# Shaping a minibinder against thioredoxin

The starting design is a helical minibinder of 75 residues, modeled across the active-site region of thioredoxin from Eubacteriales.

Target sequence: MSAITITEENFTQKTKGSIPLLVDFWAPWCGYCRAIAPAVEQLAQDYESRIIVGKINIDEQMKIAEKYQIMTIPTLILFKDGNASQPLVAPKNRSQIETWLKEQGVQLD

Starting design: GLSFEEKVDKLAEAFIEAAEKYSDYKERSEAFVELVAEYFPNLSKLVRKKIAMALLNVPPDEMREQLEETLRFFV

In silico complex, binder last:
């Protein structure tokens, strides 16, 4: 399953599902966001039964970005069991994201 | 004046120094916004904030490349 686009319209529904939602906050002008995007897409495909991956373009979804106090991008937040995680700021690679997801209690095996 | 490449070199160095100096994201962001204005004074405050946001936590060894990529979007 590919990463899905998250907007104000679907945000509440997608954050309240039984499967954890990994959100990537990004923008098209952000070079580092583009550098990490392939890893985020691979996680969406490889872990489709374990997580849903969503992308929030902060240029288009400023109210969501403000609600979660996004000051830098890329930033990942996991929504699990009705709770937002602490952010993972500027992850370097897929392995760092996987390690962080396990720390949040996500079963990746 | 300075070429685009020379401005990128100097701004990247200044960003690395500011990131080392300011651990607080609000202070660092404000410093980045002002530094962008110093080298690219025609960019709006909104655009300067976007640039700061994209570079705020880029590691020193990637700063120049990522800054150039981000600037090329706006300049």

The binder gathers around target W29, with K50, M53 and A54 from helix 3 and F73 and F74 from helix 4 all touching it. Binder M53 also reaches target I58 and the loop from I70 to I73, while binder E62 and Q66 meet target Y32. Salt bridges join binder K50 to target D59 and binder E69 to target R34.

All structures here are computed, and the effects on binding are estimates that no experiment has tested. Each trial makes one or more replacements in the best design so far and is compared with it.

## Around target W29 and Y32

Trial 1 changes K to L at position 50, T to G at position 70 and F to N at position 73. It ranks far worse. No reliable pose emerges, so only the old contacts offer clues. Leucine cannot keep the salt bridge to target D59, asparagine gives up an aromatic ring against target P28 and W29, and glycine may loosen helix 4.

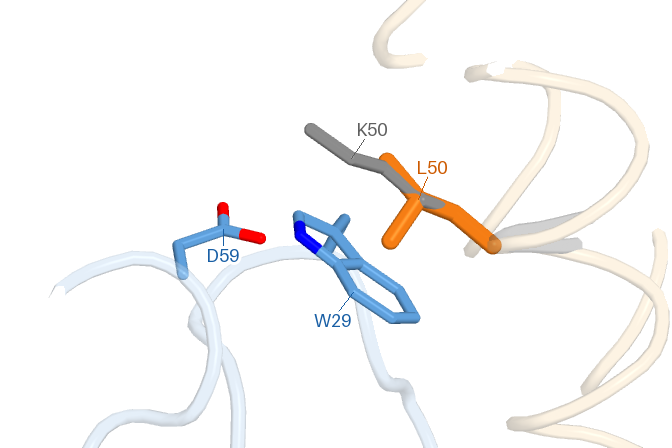
K to L at binder position 50 is overlaid on the earlier pose, with the old side chain gray, the new one orange, and target W29 and D59 blue. The close-ups each come from a single predicted structure, whose polar contacts are dashed; the text counts only contacts that most of the models share.

Trial 2 makes one replacement, P to M at position 59, and the predicted effect is strongly negative. The loop proline only grazes target Y32, so its contacts do not explain why the variant lacks a dependable pose. Proline restricts the backbone and may hold this loop in shape.

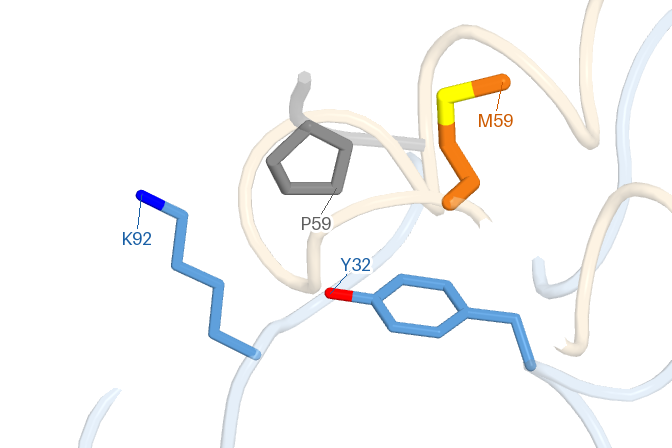
P to M at binder position 59 is laid onto the earlier pose near target Y32 and K92.

In trial 3, the replacements are K to R at position 50, Q to E at position 66 and F to S at position 73. The variant ranks far worse, and its placement is uncertain. Arginine keeps the positive charge facing target D59 but alters its geometry. Glutamate lacks the amide with which binder Q66 can donate a hydrogen bond to the backbone of target Y32, and serine offers target W29 little surface.

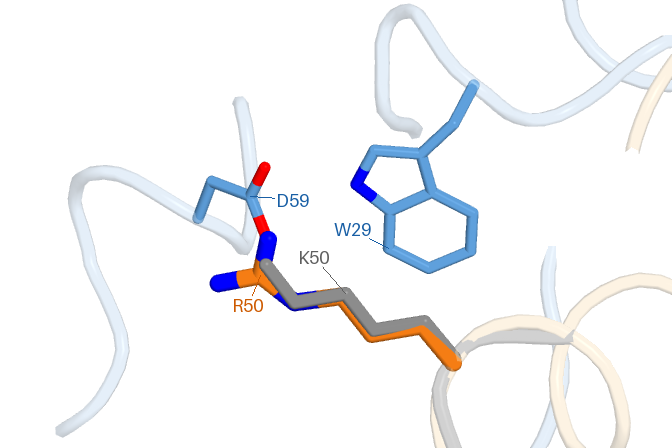
K to R at binder position 50 is superimposed on the earlier pose beside target W29 and D59.

Trial 4 combines A to K at position 54, E to G at position 69 and F to V at position 73. The predicted effect is large and negative, with no convincing complex. Binder A54 lies against target W29 and C30, where a long, charged lysine may not fit. The variant also gives up the partner of target R34 and the ring at position 73, so the cause cannot be isolated.

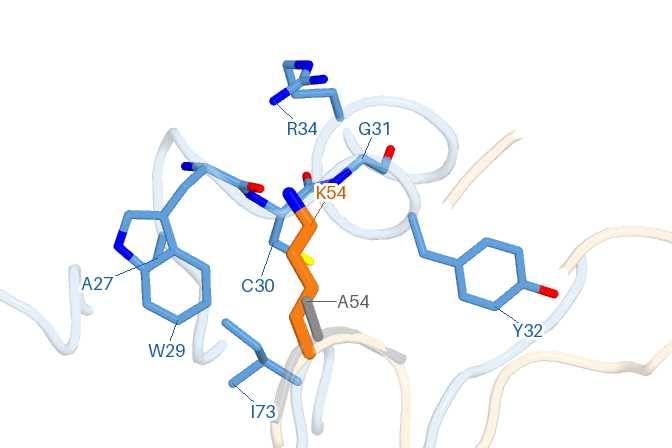
A to K at binder position 54 is overlaid on the earlier pose among target residues including W29, C30 and I73.

## The target loop from I70 to I73

Trial 5 introduces K to I at position 50, M to F at position 53 and F to V at position 73, and ranks far worse. Its binding mode is unresolved. The flexible binder M53 fits among target W29, I58, I70, M71 and T72, a space that may not accept a rigid ring. Losing the lysine's charge or shrinking position 73 could matter as much.

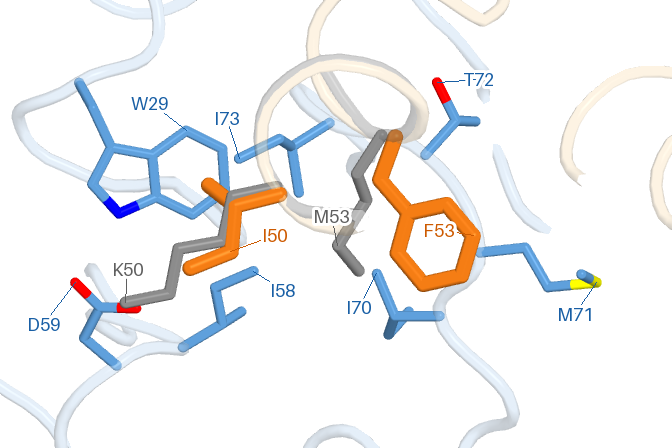
M to F at binder position 53 and K to I at position 50 are laid onto the earlier pose with target W29, I58, D59 and I70 to I73.

Trial 6 tests Y to H at position 25, M to N at position 53 and F to L at position 73. Together they have a strongly negative predicted effect and yield no trustworthy pose. Asparagine puts a short polar group in the largely hydrophobic surroundings of binder M53, which is probably costly. The other replacements may disturb packing against target M71, P28 and W29.

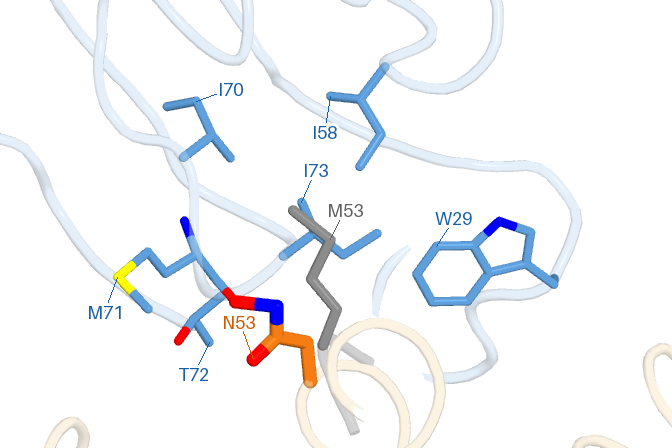
M to N at binder position 53 is shown with target W29, I58 and I70 to I73.

Trial 7 changes Y to Q at position 25. The design ranks far better. Tyrosine rests on target M71, whereas glutamine only brushes M71 and T72. Elsewhere, binder N57 gains a hydrogen bond to target T72 and binder T70 gains one to the backbone of target G31, while binder M53 loses its packing with target W29. Removing the bulky ring may let the binder settle into a more favorable position. This variant becomes the best design so far.

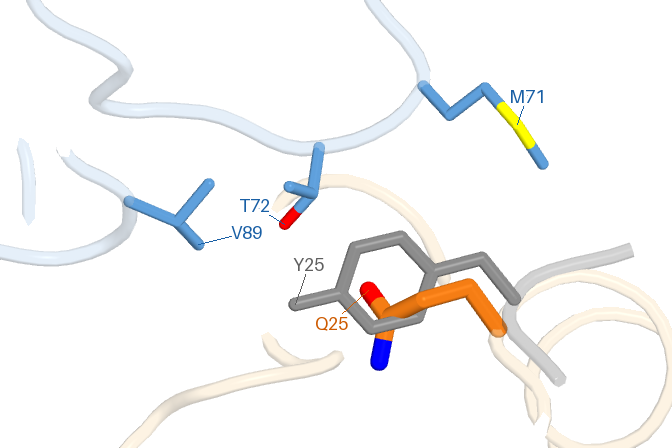
Y to Q at binder position 25 appears with target M71, T72 and V89.

## The polar contacts and their neighbors

Trial 8 adds N to D at position 57, E to Y at position 62 and E to M at position 69. The predicted effect is about neutral. Aspartate preserves the hydrogen bond to target T72 and the contact with V89, and tyrosine lies more fully against target Y32. Methionine loses the salt bridge to target R34 but keeps a backbone hydrogen bond with it and touches target G31. Binder Q25 also gains packing with target M71. Gains and losses may cancel, and the replacements are not kept.

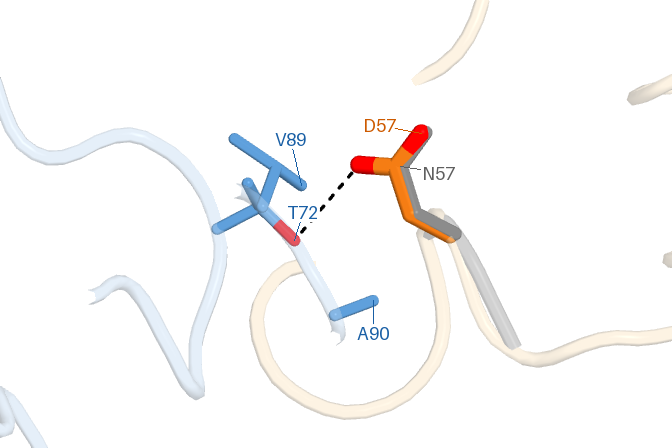
N to D at binder position 57 is drawn beside target T72, V89 and A90.

With E to W at position 62, Q to M at position 66 and T to F at position 70, trial 9 ranks far worse. The binder cannot be placed with confidence. In the best design so far, binder Q66 and T70 hydrogen-bond to the target backbone, the first at Y32 and the second at W29 and G31. Their nonpolar substitutes cannot do this, and the added rings may crowd the site.

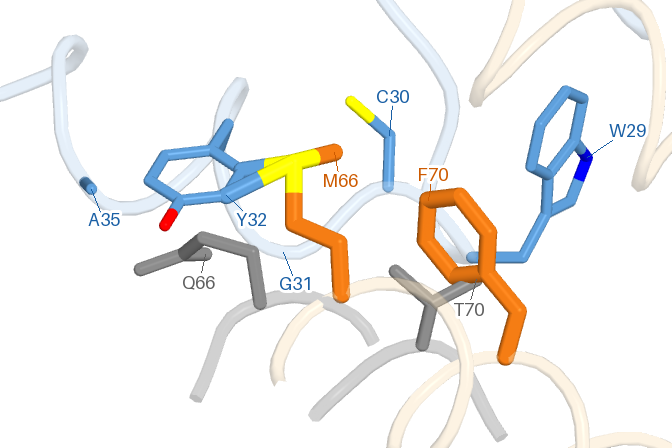
T to F at binder position 70 and Q to M at position 66 are shown with target W29 to Y32 and A35.

Trial 10 brings together Q to L at position 25, K to A at position 50 and L to I at position 56. Its predicted effect is strongly negative, and the pose is unreliable. Alanine has neither the charge to pair with target D59 nor the long chain that lysine lays against W29. Isoleucine branches closer to the backbone than leucine and may fit differently beside target T72.

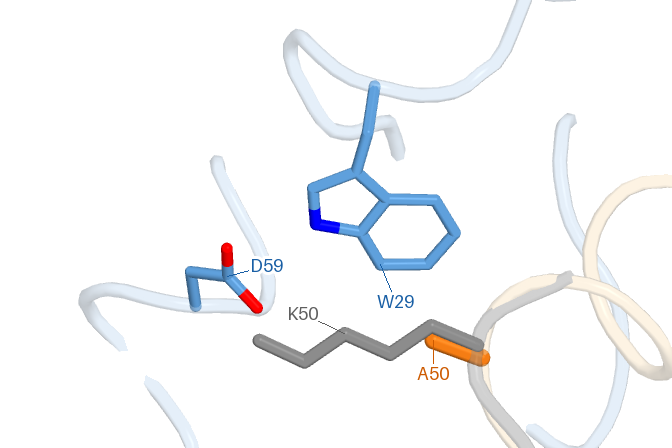
K to A at binder position 50 is overlaid on the earlier pose next to target W29 and D59.

Trial 11 changes K to H at position 50, Q to Y at position 66 and F to M at position 74. This combination ranks far worse and has no well-defined pose. Histidine, shorter than lysine and mostly uncharged, is probably a poor partner for target D59. The contacts of binder Q66 with target Y32 and of binder F74 with target W29 are also put at risk.

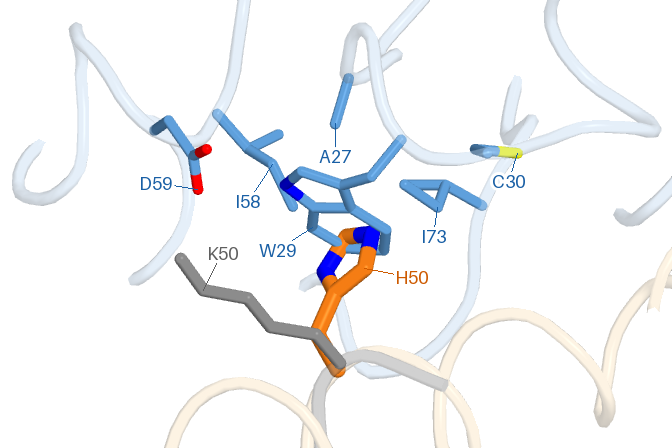
K to H at binder position 50 is superimposed on the earlier pose near target residues including W29, I58 and D59.

In trial 12, the replacement is L to R at position 46, and the ranking is essentially unchanged. Neither side chain makes a lasting contact with the target, which may be why the added charge is tolerated. The binder retains L46.

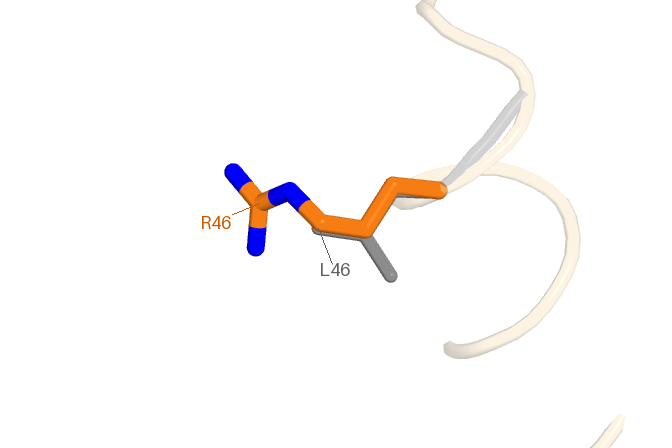
L to R at binder position 46 is shown with no target residue near enough to draw.

## Packing around target M71, W29 and Y32

Trial 13 combines Q to W at position 25, M to L at position 53 and P to Y at position 59. The predicted effect is strongly negative, leaving no credible pose. Tryptophan restores bulk near target M71, leucine may not reach as methionine does toward target I58 and I70, and the loop loses the proline that now lies against target Y32. Trials 7 and 2 make positions 25 and 59 plausible causes, so position 53 cannot be singled out.

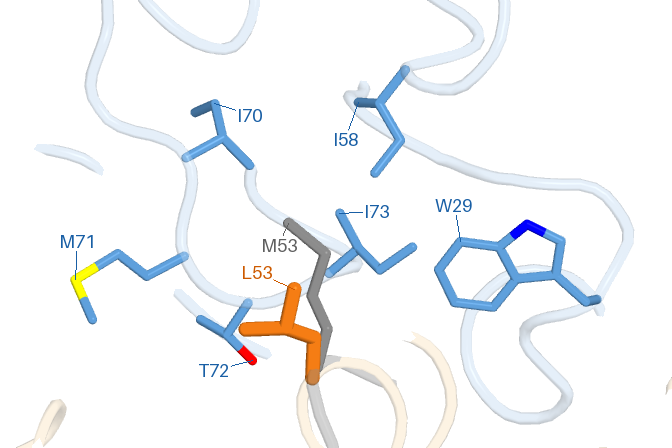
M to L at binder position 53 is laid onto the earlier pose with target W29, I58 and I70 to I73.

Trial 14 combines S to P at position 23, S to F at position 29 and F to W at position 73. It ranks better. Binder F29 reaches target M71, where serine had no steady contact, and binder W73 keeps the contacts with target P28 and W29 using a larger ring. Position 23 stays out of the interface.

Other contacts shift too. Binder Q25 now meets target M71, and binder E62 gains packing and a hydrogen bond with target Y32. Binder M53 and N57 lose packing with target T72 and V89, respectively, and binder Q66 loses its hydrogen bond. Added hydrophobic contact may explain the gain, though no replacement is tested alone. All three join Q25 in the best design so far.

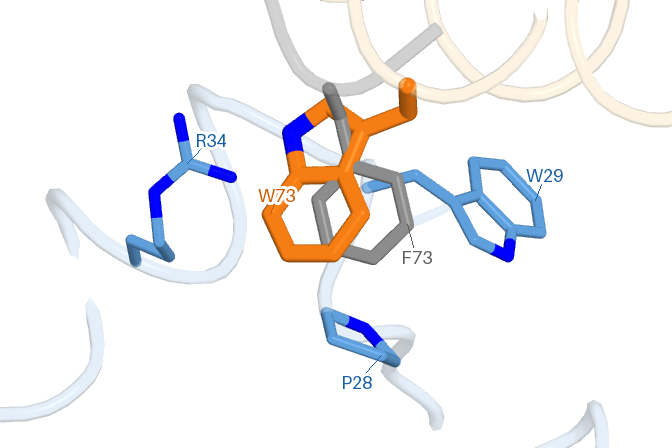
F to W at binder position 73 appears beside target P28, W29 and R34.

Trial 15 changes Q to I at position 66, with a negative predicted effect. Both side chains lie against target Y32, so the contacts leave the decline unexplained. Isoleucine's branched, nonpolar side chain may suit this helical site less well. Glutamine stays.

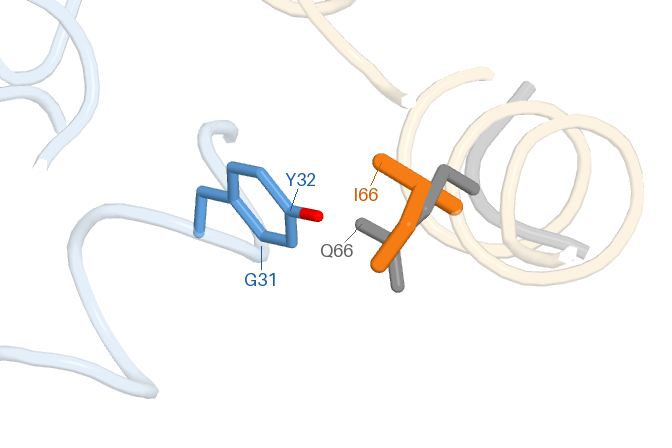
Q to I at binder position 66 is drawn with target G31 and Y32.

Trial 16 introduces Q to N at position 25, A to F at position 54 and E to S at position 62. The result ranks far worse, with its placement in doubt. As with lysine in trial 4, a large residue at position 54 may collide with target W29. The two shorter side chains may also fall short of target M71 and Y32.

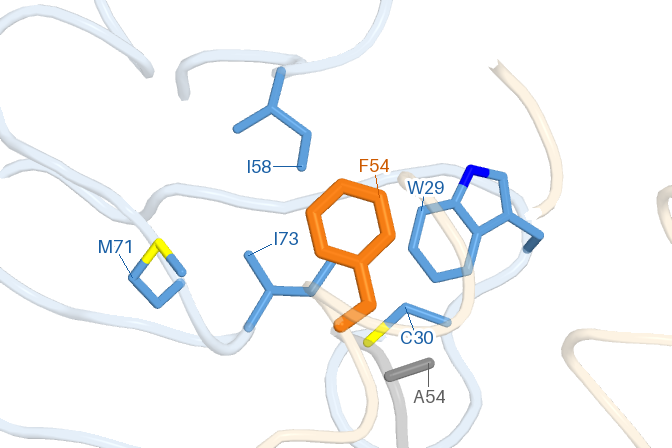
A to F at binder position 54 is shown among target W29, C30, I58, M71 and I73.

For trial 17, L to G at position 56, the predicted effect is roughly neutral. Leucine rests against target T72, which glycine scarcely reaches. Binder N57 regains target V89, while binder Q25 loses packing with target M71, and binder V58 and Q66 lose it with target Y32. The leucine appears dispensable, but the replacement is not carried forward.

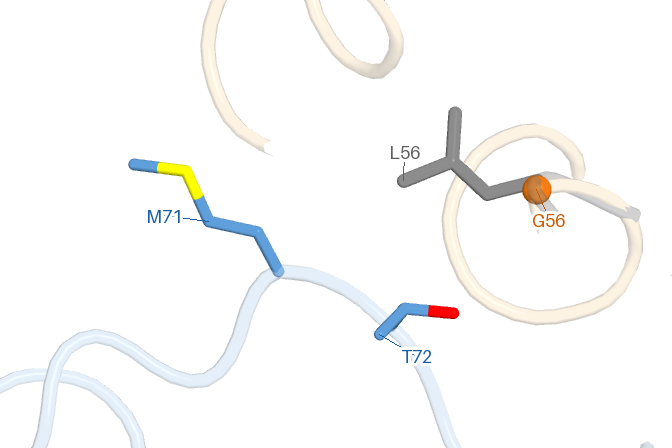
L to G at binder position 56 appears next to target M71 and T72.

## The interface as a whole

The best design overall comes from trial 14. It carries P23, Q25, F29 and W73, ranks far better than the start and has a confidently predicted interface.

Final design: GLSFEEKVDKLAEAFIEAAEKYPDQKERFEAFVELVAEYFPNLSKLVRKKIAMALLNVPPDEMREQLEETLRWFV

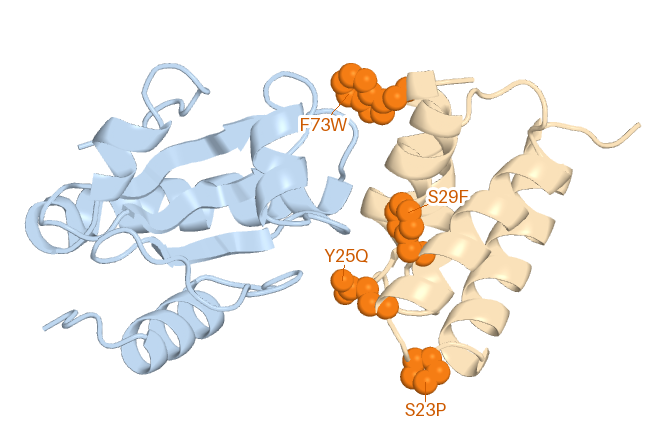
The final complex shows the target in pale blue and the binder in pale orange, with side chains that differ from the start as orange spheres.

The predictions favor a binder that surrounds target W29 with aromatic residues at positions 73 and 74, a small alanine at 54 and a lysine at 50 that also pairs with target D59. They favor a flexible, hydrophobic M53 against target I58, I70 and M71, with its backbone hydrogen-bonded to target T72 and I73. These preferences are inferred from contacts and combined replacements, so each remains tentative.

Beside target M71, the favored binder residues are glutamine at 25 and, less certainly, phenylalanine at 29. Around target Y32 they are proline at 59 and polar side chains at 62 and 66. Binder N57 and E69 add polar links to target T72 and R34, though these positions tolerate some change, as do 46 and 56.

Single replacements argue most directly against tyrosine at 25, methionine at 59 and isoleucine at 66. More cautiously, the predictions discourage adding bulk at 54, shrinking the side chain at 73, or giving up binder K50 or M53.